Fitting a nanobody to a helix-turn-helix protein

A surface that mixes charged side chains, greasy ones and exposed backbone is awkward to bind, because every polar group that a binder covers needs a new partner in place of water. The target here, a helix-turn-helix domain-containing protein from Hyphomicrobiales, posed that problem where a helix runs into a strand.

Target sequence: MLRGISKHQSYDIAETARILRVARGTVARWLKGGLPAIRDRKPYLIQGADLIAFHSERKAPAQKCRLAQCYCFRCHVPRSPALGMADLVIAGGPTGNLQALCEVCTTPMHKRVSLKHLDALRADLDVTIKQAPARITE

Starting nanobody: EVQLVESGGGLVQAGGSLRLSCAASGSISSLGNGRWYRQAPGKQRELVASITSRGRTNYVDSVKGRFTISRDNAENTLYLQMNSLKPEDTAVYYCWDTPGSSLYGQYWGQGTQVTVSS

Predicted starting complex, target first:
Amino acid sequence: MLRGISKHQSYDIAETARILRVARGTVARWLKGGLPAIRDRKPYLIQGADLIAFHSERKAPAQKCRLAQCYCFRCHVPRSPALGMADLVIAGGPTGNLQALCEVCTTPMHKRVSLKHLDALRADLDVTIKQAPARITE
Amino acid sequence: EVQLVESGGGLVQAGGSLRLSCAASGSISSLGNGRWYRQAPGKQRELVASITSRGRTNYVDSVKGRFTISRDNAENTLYLQMNSLKPEDTAVYYCWDTPGSSLYGQYWGQGTQVTVSS
């Protein structure tokens, strides 16, 4: 999956993009989406272990978190939503994006969830349904 | 069509108590997530308390220890017990509910006035 990435090495944005055969903009989106980086100097460095963990987190998030939790990239652990509140953004498919703030550090957290689990989500969380913007199609 | 109706508001002295109720008119088989909001004159509507279908509760800091949200599933009624009321609790209180696992049917009530005199 992450061929060419060693958990023991660090990579800049250009190296990450080249090795993983993605655009630099894709790596930039990962950084905005919670991929950790060493930013005290330029070029910013991304640790291989963090790349591996980040991509593992995007698979089947329920395996790392309980249904009513999201992974907090700042705390590096699964966390519950602040105030027990979350938004579920839907766009007309069988899944939605559960969005919340970390109960400890208030960093935004997300995960994809199946809509068939809405009742179970609402057992533990106060979930508000929101529609995705109309200009976004899949 | 479903309408949520708040009741139990009124005028009360500081330190007093009120119990607000929110009941559905029409045919709702079960309540889902419930909330109480309030809006004071000239201010934005703010969340007060919430309760999930399992009964987990959350409160904003300004009412913790004084207010209790609860639900009677047999009567499909949402409650807000307000103790140790302060003049700053004066507002129109609104209930909000989402039935079960529905992606639709997030309902608001019409509001009930609570006035706390000093």

Nothing was measured in a lab: the structures were predicted, and each outcome rests on a computed score. Every mutant was made from the best design so far and compared with it. Replacements are always in the nanobody, whose binding loops are CDR1, CDR2 and CDR3, and numbering runs sequentially along each chain, not by an antibody scheme. The starting nanobody could not be placed reliably on the target.

N33T+S50Q+S101R+Q106T underperformed the start in silico. It altered polar side chains in all three loops and added a positive charge to CDR3, but no dependable binding position emerged, so contacts could not explain the decline.

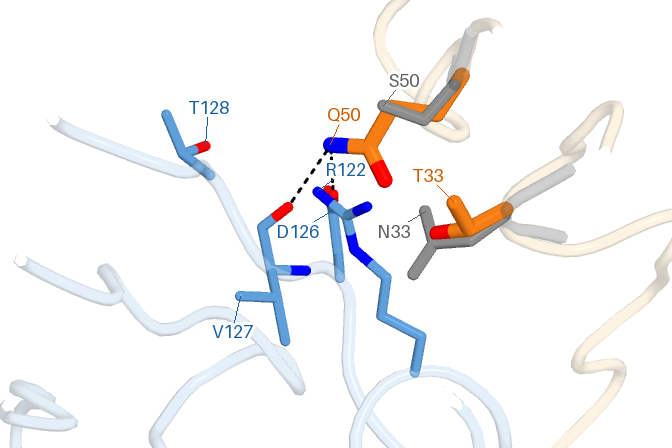
N33T and S50Q near target R122, D126 and T128, with the old binder laid onto the new pose, old side chains in gray, new ones in orange and target residues in blue. Here and below, any dashes link polar atoms that lie close in one sampled model; some don't hold up in repeat predictions, and the text doesn't count them.

With S50Y+R54P+N58R+S102R, predicted binding was weaker. CDR2 received an aromatic ring, a rigid proline and a relocated arginine, while CDR3 gained another arginine. The placement stayed uncertain.

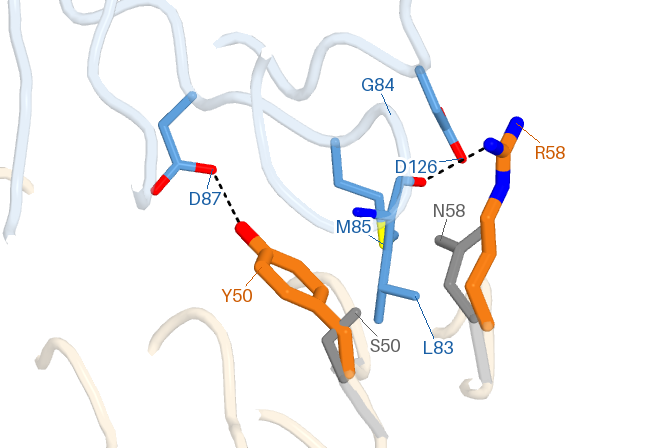
N58R and S50Y near target L83, M85 and D87, with the old binder laid onto the new pose.

R54S+P99G+Y104F+G105S was inferior by the score. It shortened a CDR2 side chain, removed the tyrosine's hydroxyl and changed where CDR3 could bend, without yielding an interface clear enough to interpret.

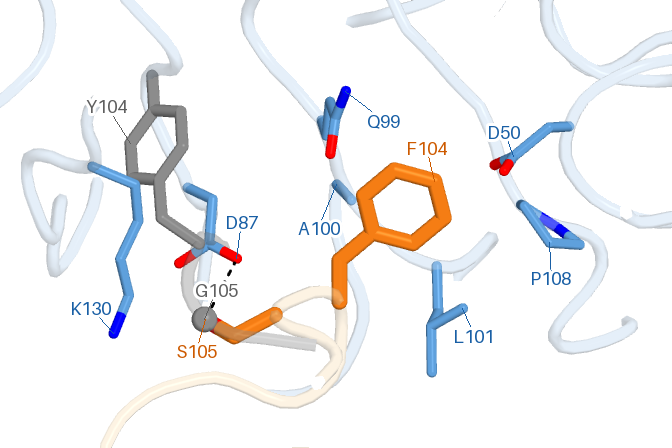
Y104F and G105S near target D87, L101 and K130, with the old binder laid onto the new pose.

N33F+Q106E was computed to be unfavorable. Adding a large hydrophobic ring to CDR1 and a negative charge to CDR3 did not settle the nanobody on the target.

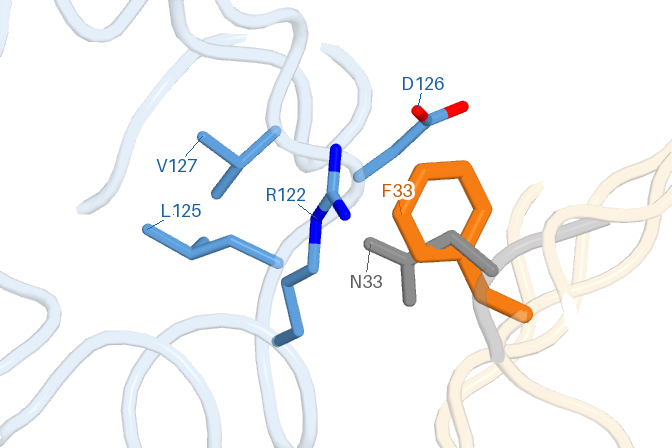
N33F beside target R122, L125, D126 and V127.

R35L+N58T was expected to be a weaker binder, so the start remained the best design so far. CDR1 lost a positive charge and CDR2 an amide, again with no trustworthy contacts to compare.

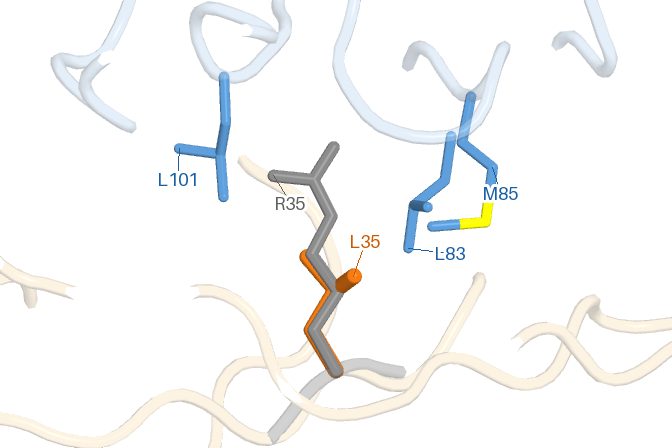
R35L near target L83, M85 and L101, with the old binder laid onto the new pose.

R54G+L103E outperformed the start in silico, and both replacements were carried forward. The nanobody now took a defined position, in which the backbone of G54 in CDR2 hydrogen-bonded to the backbone of target A123, near the end of the helix. In CDR3, Y104 rested against the hydrophobic target residues I90, L118 and I129, while E103 made no lasting contact.

Glycine has no side chain and can adopt backbone angles that other residues resist, so it may have let CDR2 approach the helix closely. Removing an arginine may also have eased repulsion from target R122. Because the two replacements came together, neither can take the credit alone.

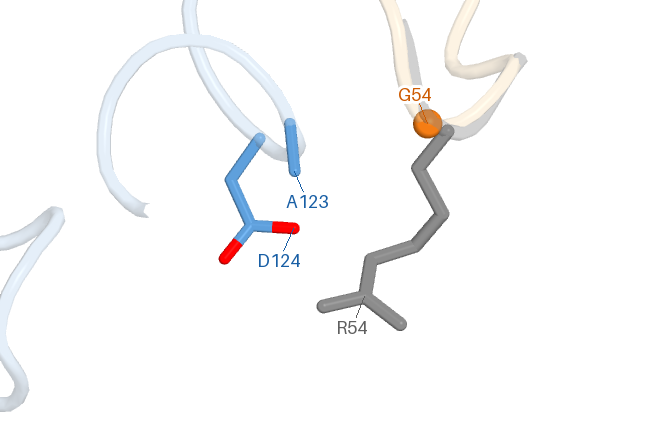
R54G beside target A123 and D124.

Predicted binding was far weaker for G54S+P99G+E103L+Y104F. The defined position was lost, and with it any evidence for the bond to target A123 or the hydrophobic packing at binder position 104. Serine may fit the CDR2 turn less well than glycine. Binder P99 and E103 had made no stable contacts, though replacing them could have reshaped CDR3.

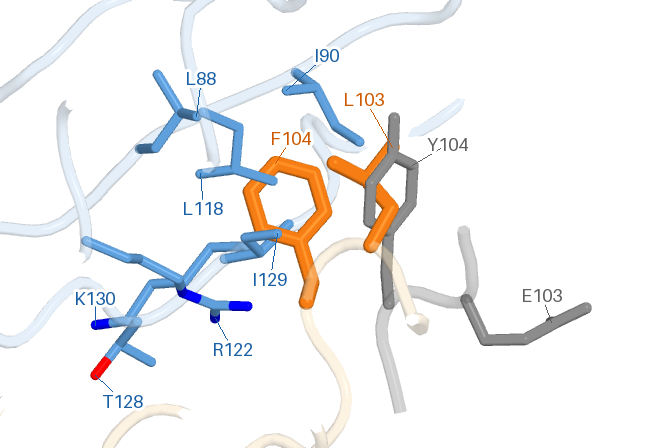
Y104F and E103L near target I90, L118 and I129, with the mutant laid onto the earlier design's pose.

N33T+S53I+T98N+Y104F was far superior by the score and became the best design so far, keeping G54 and E103. The nanobody shifted on the target. Its N33 had leaned on target R122, whereas T33 lay against target D126. Its S53 had hydrogen-bonded to the backbone of target R122 and A123, whereas I53 packed against R122, whose long carbon stem can suit a hydrophobic neighbor. In CDR3, T98 had only grazed R122, and N98 held no regular contact. F104 gave up the hydrophobic contacts that Y104 had made.

Unchanged residues also found new roles. Binder R35 lost a hydrogen bond to target T128 and came to rest on target M85. Binder S101 gained hydrogen bonds to target R122 and the backbone of target V127, and both S101 and E103 paired backbone to backbone with target I129, much as neighboring strands do in a sheet. The gain plausibly came from this whole arrangement. No replacement was isolated, and N33T and Y104F had each appeared in unfavorable combinations earlier.

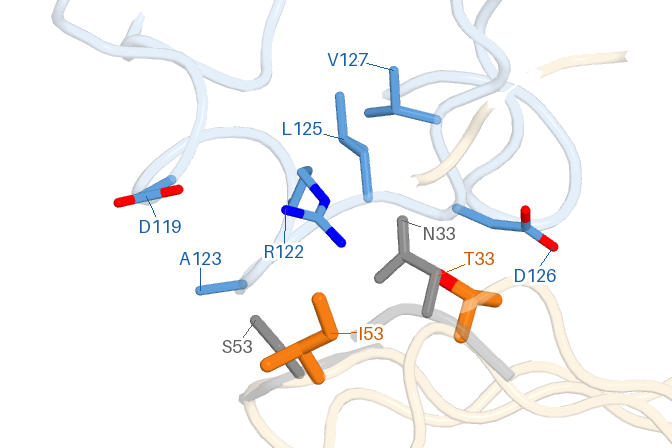
N33T and S53I beside target R122, A123 and D126.

T52G+E103L was computed to be strongly unfavorable, and the nanobody could no longer be placed with confidence. Its T52 had hydrogen-bonded to the backbone of target A123 while nestling against D124 and L125, and glycine offers neither a hydroxyl nor a methyl for those jobs. Binder E103 had lain along target K130. Leucine could in principle keep the backbone bond to target I129, but cannot complement the lysine's charge.

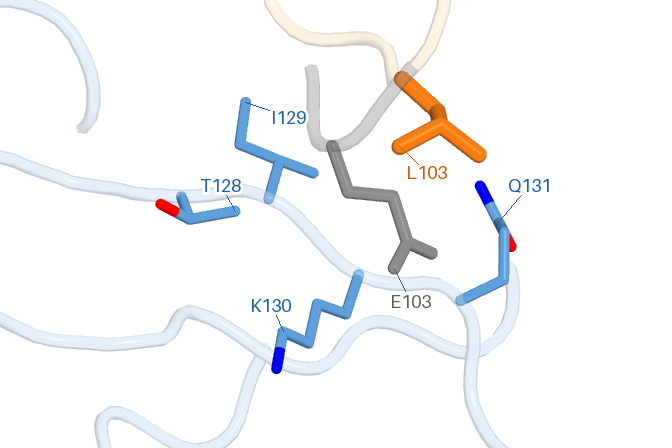
E103L near target T128, I129 and K130, with the mutant laid onto the earlier design's pose.

T33N+T52L underperformed badly in silico and left the binding position unresolved. It removed the threonine touching target D126 and the one bonded to target A123. Leucine adds bulk but has no hydroxyl, so a lost hydrogen bond at binder position 52 is one explanation that fits both leucine and glycine.

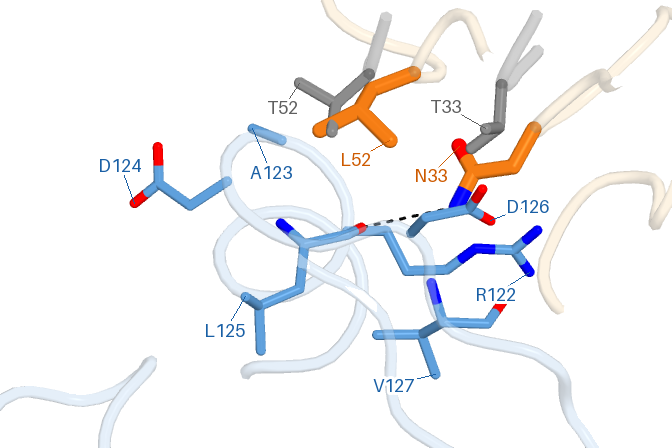
T52L and T33N beside target A123, D124, L125 and D126.

T33L+P99T+S101T+E103I was expected to be a much weaker binder, and its placement was unreliable. Hydrophobic side chains replaced the polar ones that had met target D126 and K130, probably a poor trade beside charged groups. The mutant also altered P99, whose backbone had hydrogen-bonded to target R122, and S101, which had linked that arginine to the target's strand.

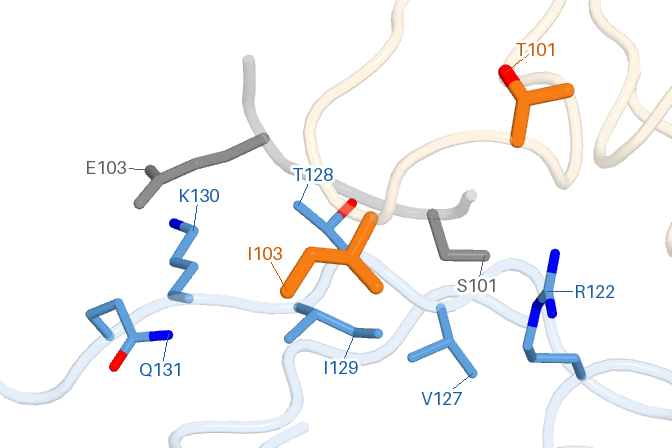
E103I and S101T near target R122, I129 and K130, with the mutant laid onto the earlier design's pose.

T52I+I53S+N98T+E103L was far inferior by the score, with no settled complex. Isoleucine branches like threonine but cannot make its side-chain hydrogen bond to target A123. The other three replacements restored starting residues, removing the isoleucine against target R122, the glutamate against target K130 and an asparagine with no stable contact. Their separate costs could not be told apart.

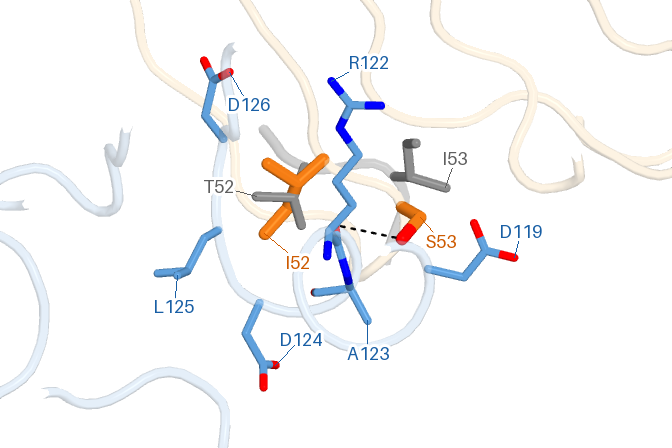
T52I and I53S beside target R122, A123, D124 and L125.

For R35N+G55T, predicted binding was much weaker and the position became uncertain. Binder R35 had formed a salt bridge with target D126 while lying against M85, and asparagine lacks both the charge and the reach for that. Binder G55 had only brushed target A123, but a branched threonine there may have strained the CDR2 turn.

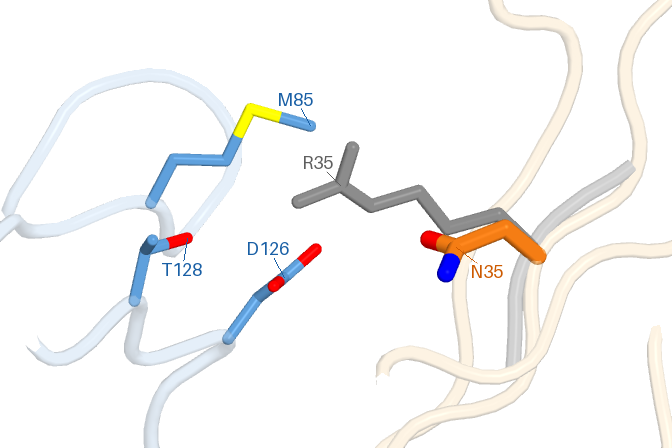
R35N near target M85, D126 and T128, with the mutant laid onto the earlier design's pose.

P99Y+S101T was computed to be highly unfavorable, although it kept a defined position. The backbone hydrogen bond from binder P99 to target R122 disappeared, and Y99 made only glancing contact with that arginine. Binder T101 retained the bonds to target R122 and I129, but it now pressed against target V127 and no longer hydrogen-bonded to its backbone. Proline's rigidity and serine's small size may have helped align these bonds, though the pair does not reveal which mattered more.

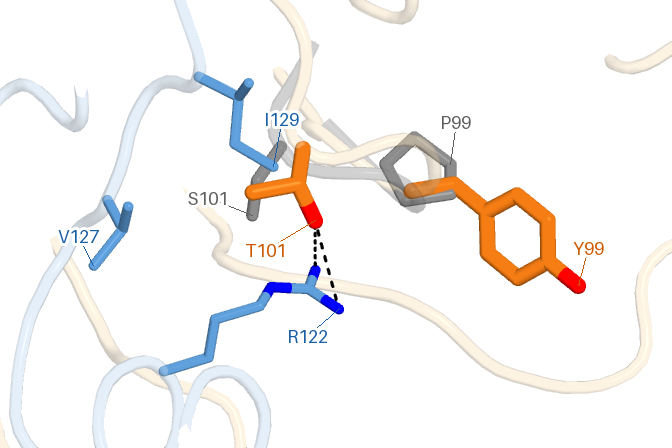
S101T and P99Y beside target R122, V127 and I129.

R35Q+N58R+P99Y+E103F underperformed by a wide margin in silico, and no credible placement survived. Neutral glutamine cannot form the salt bridge to target D126. Binder N58 had touched target L83 and hydrogen-bonded to its backbone, a fit that the longer arginine might overshoot. Bulky rings also replaced the CDR3 residues that had met target R122, I129 and K130.

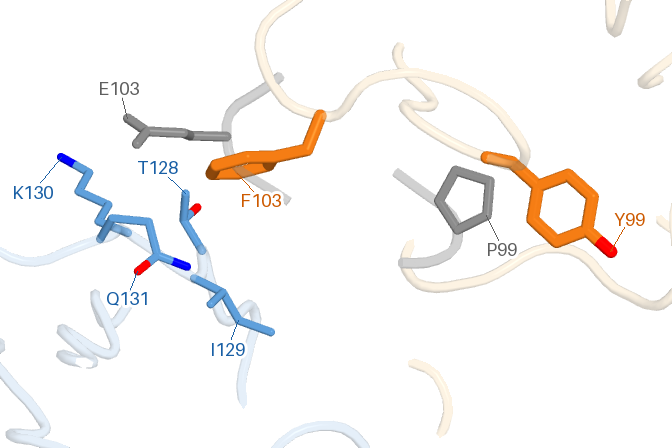
E103F and P99Y near target I129, K130 and Q131, with the mutant laid onto the earlier design's pose.

I53A+R56P was expected to be a far weaker binder and lacked a clear binding position. Alanine removed most of the side chain that had covered target R122. Proline replaced an arginine lying against the oppositely charged target D124, and may also have distorted CDR2.

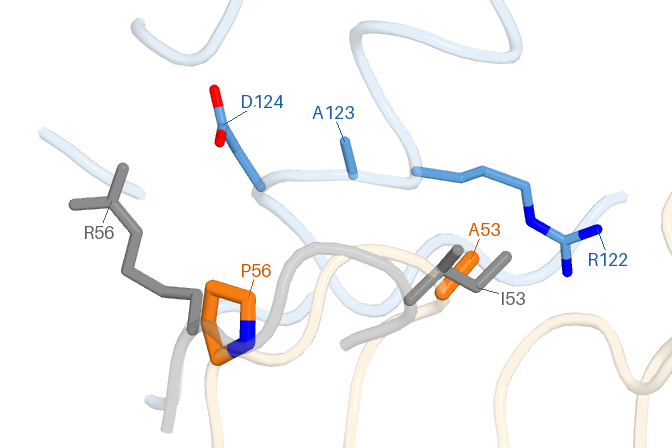
I53A and R56P beside target R122, A123 and D124.

The best design overall carried N33T+S53I+R54G+T98N+L103E+Y104F. Its predicted binding was far stronger than that of the start, although confidence in the modelled interface was only moderate.

Final nanobody: EVQLVESGGGLVQAGGSLRLSCAASGSISSLGTGRWYRQAPGKQRELVASITIGGRTNYVDSVKGRFTISRDNAENTLYLQMNSLKPEDTAVYYCWDNPGSSEFGQYWGQGTQVTVSS

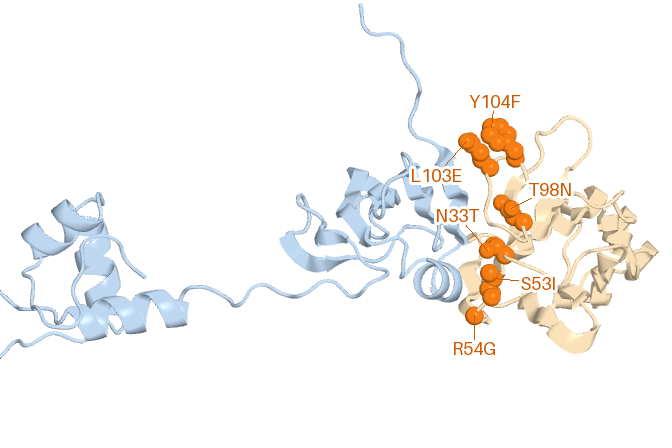
The whole final complex, with the target in pale blue, the binder in pale orange and side chains that differ from the start as orange spheres.

For this target, the predictions favored a binder that follows the helix end and strand from R122 to K130, meeting exposed backbone with hydrogen bonds. At the helix end, that meant a small hydroxyl-bearing T52, a hydrophobic I53 against target R122, a flexible G54 at target A123 and a basic R56 beside target D124. Along the strand, it meant a compact, polar T33 and a long, positive R35 at target D126, with a rigid P99 at target R122 and a small S101 and acidic E103 pairing with target I129. Binder R35, N58 and framework L47 covered the neighboring target patch of L83 and M85.

Since every mutant combined replacements, these preferences remain inferences. The predictions argued against removing the hydroxyl at binder position 52 or the charge at 35, giving side chains to the CDR2 glycines, putting hydrophobic residues at 33 or 103, and replacing P99 and S101 with larger residues.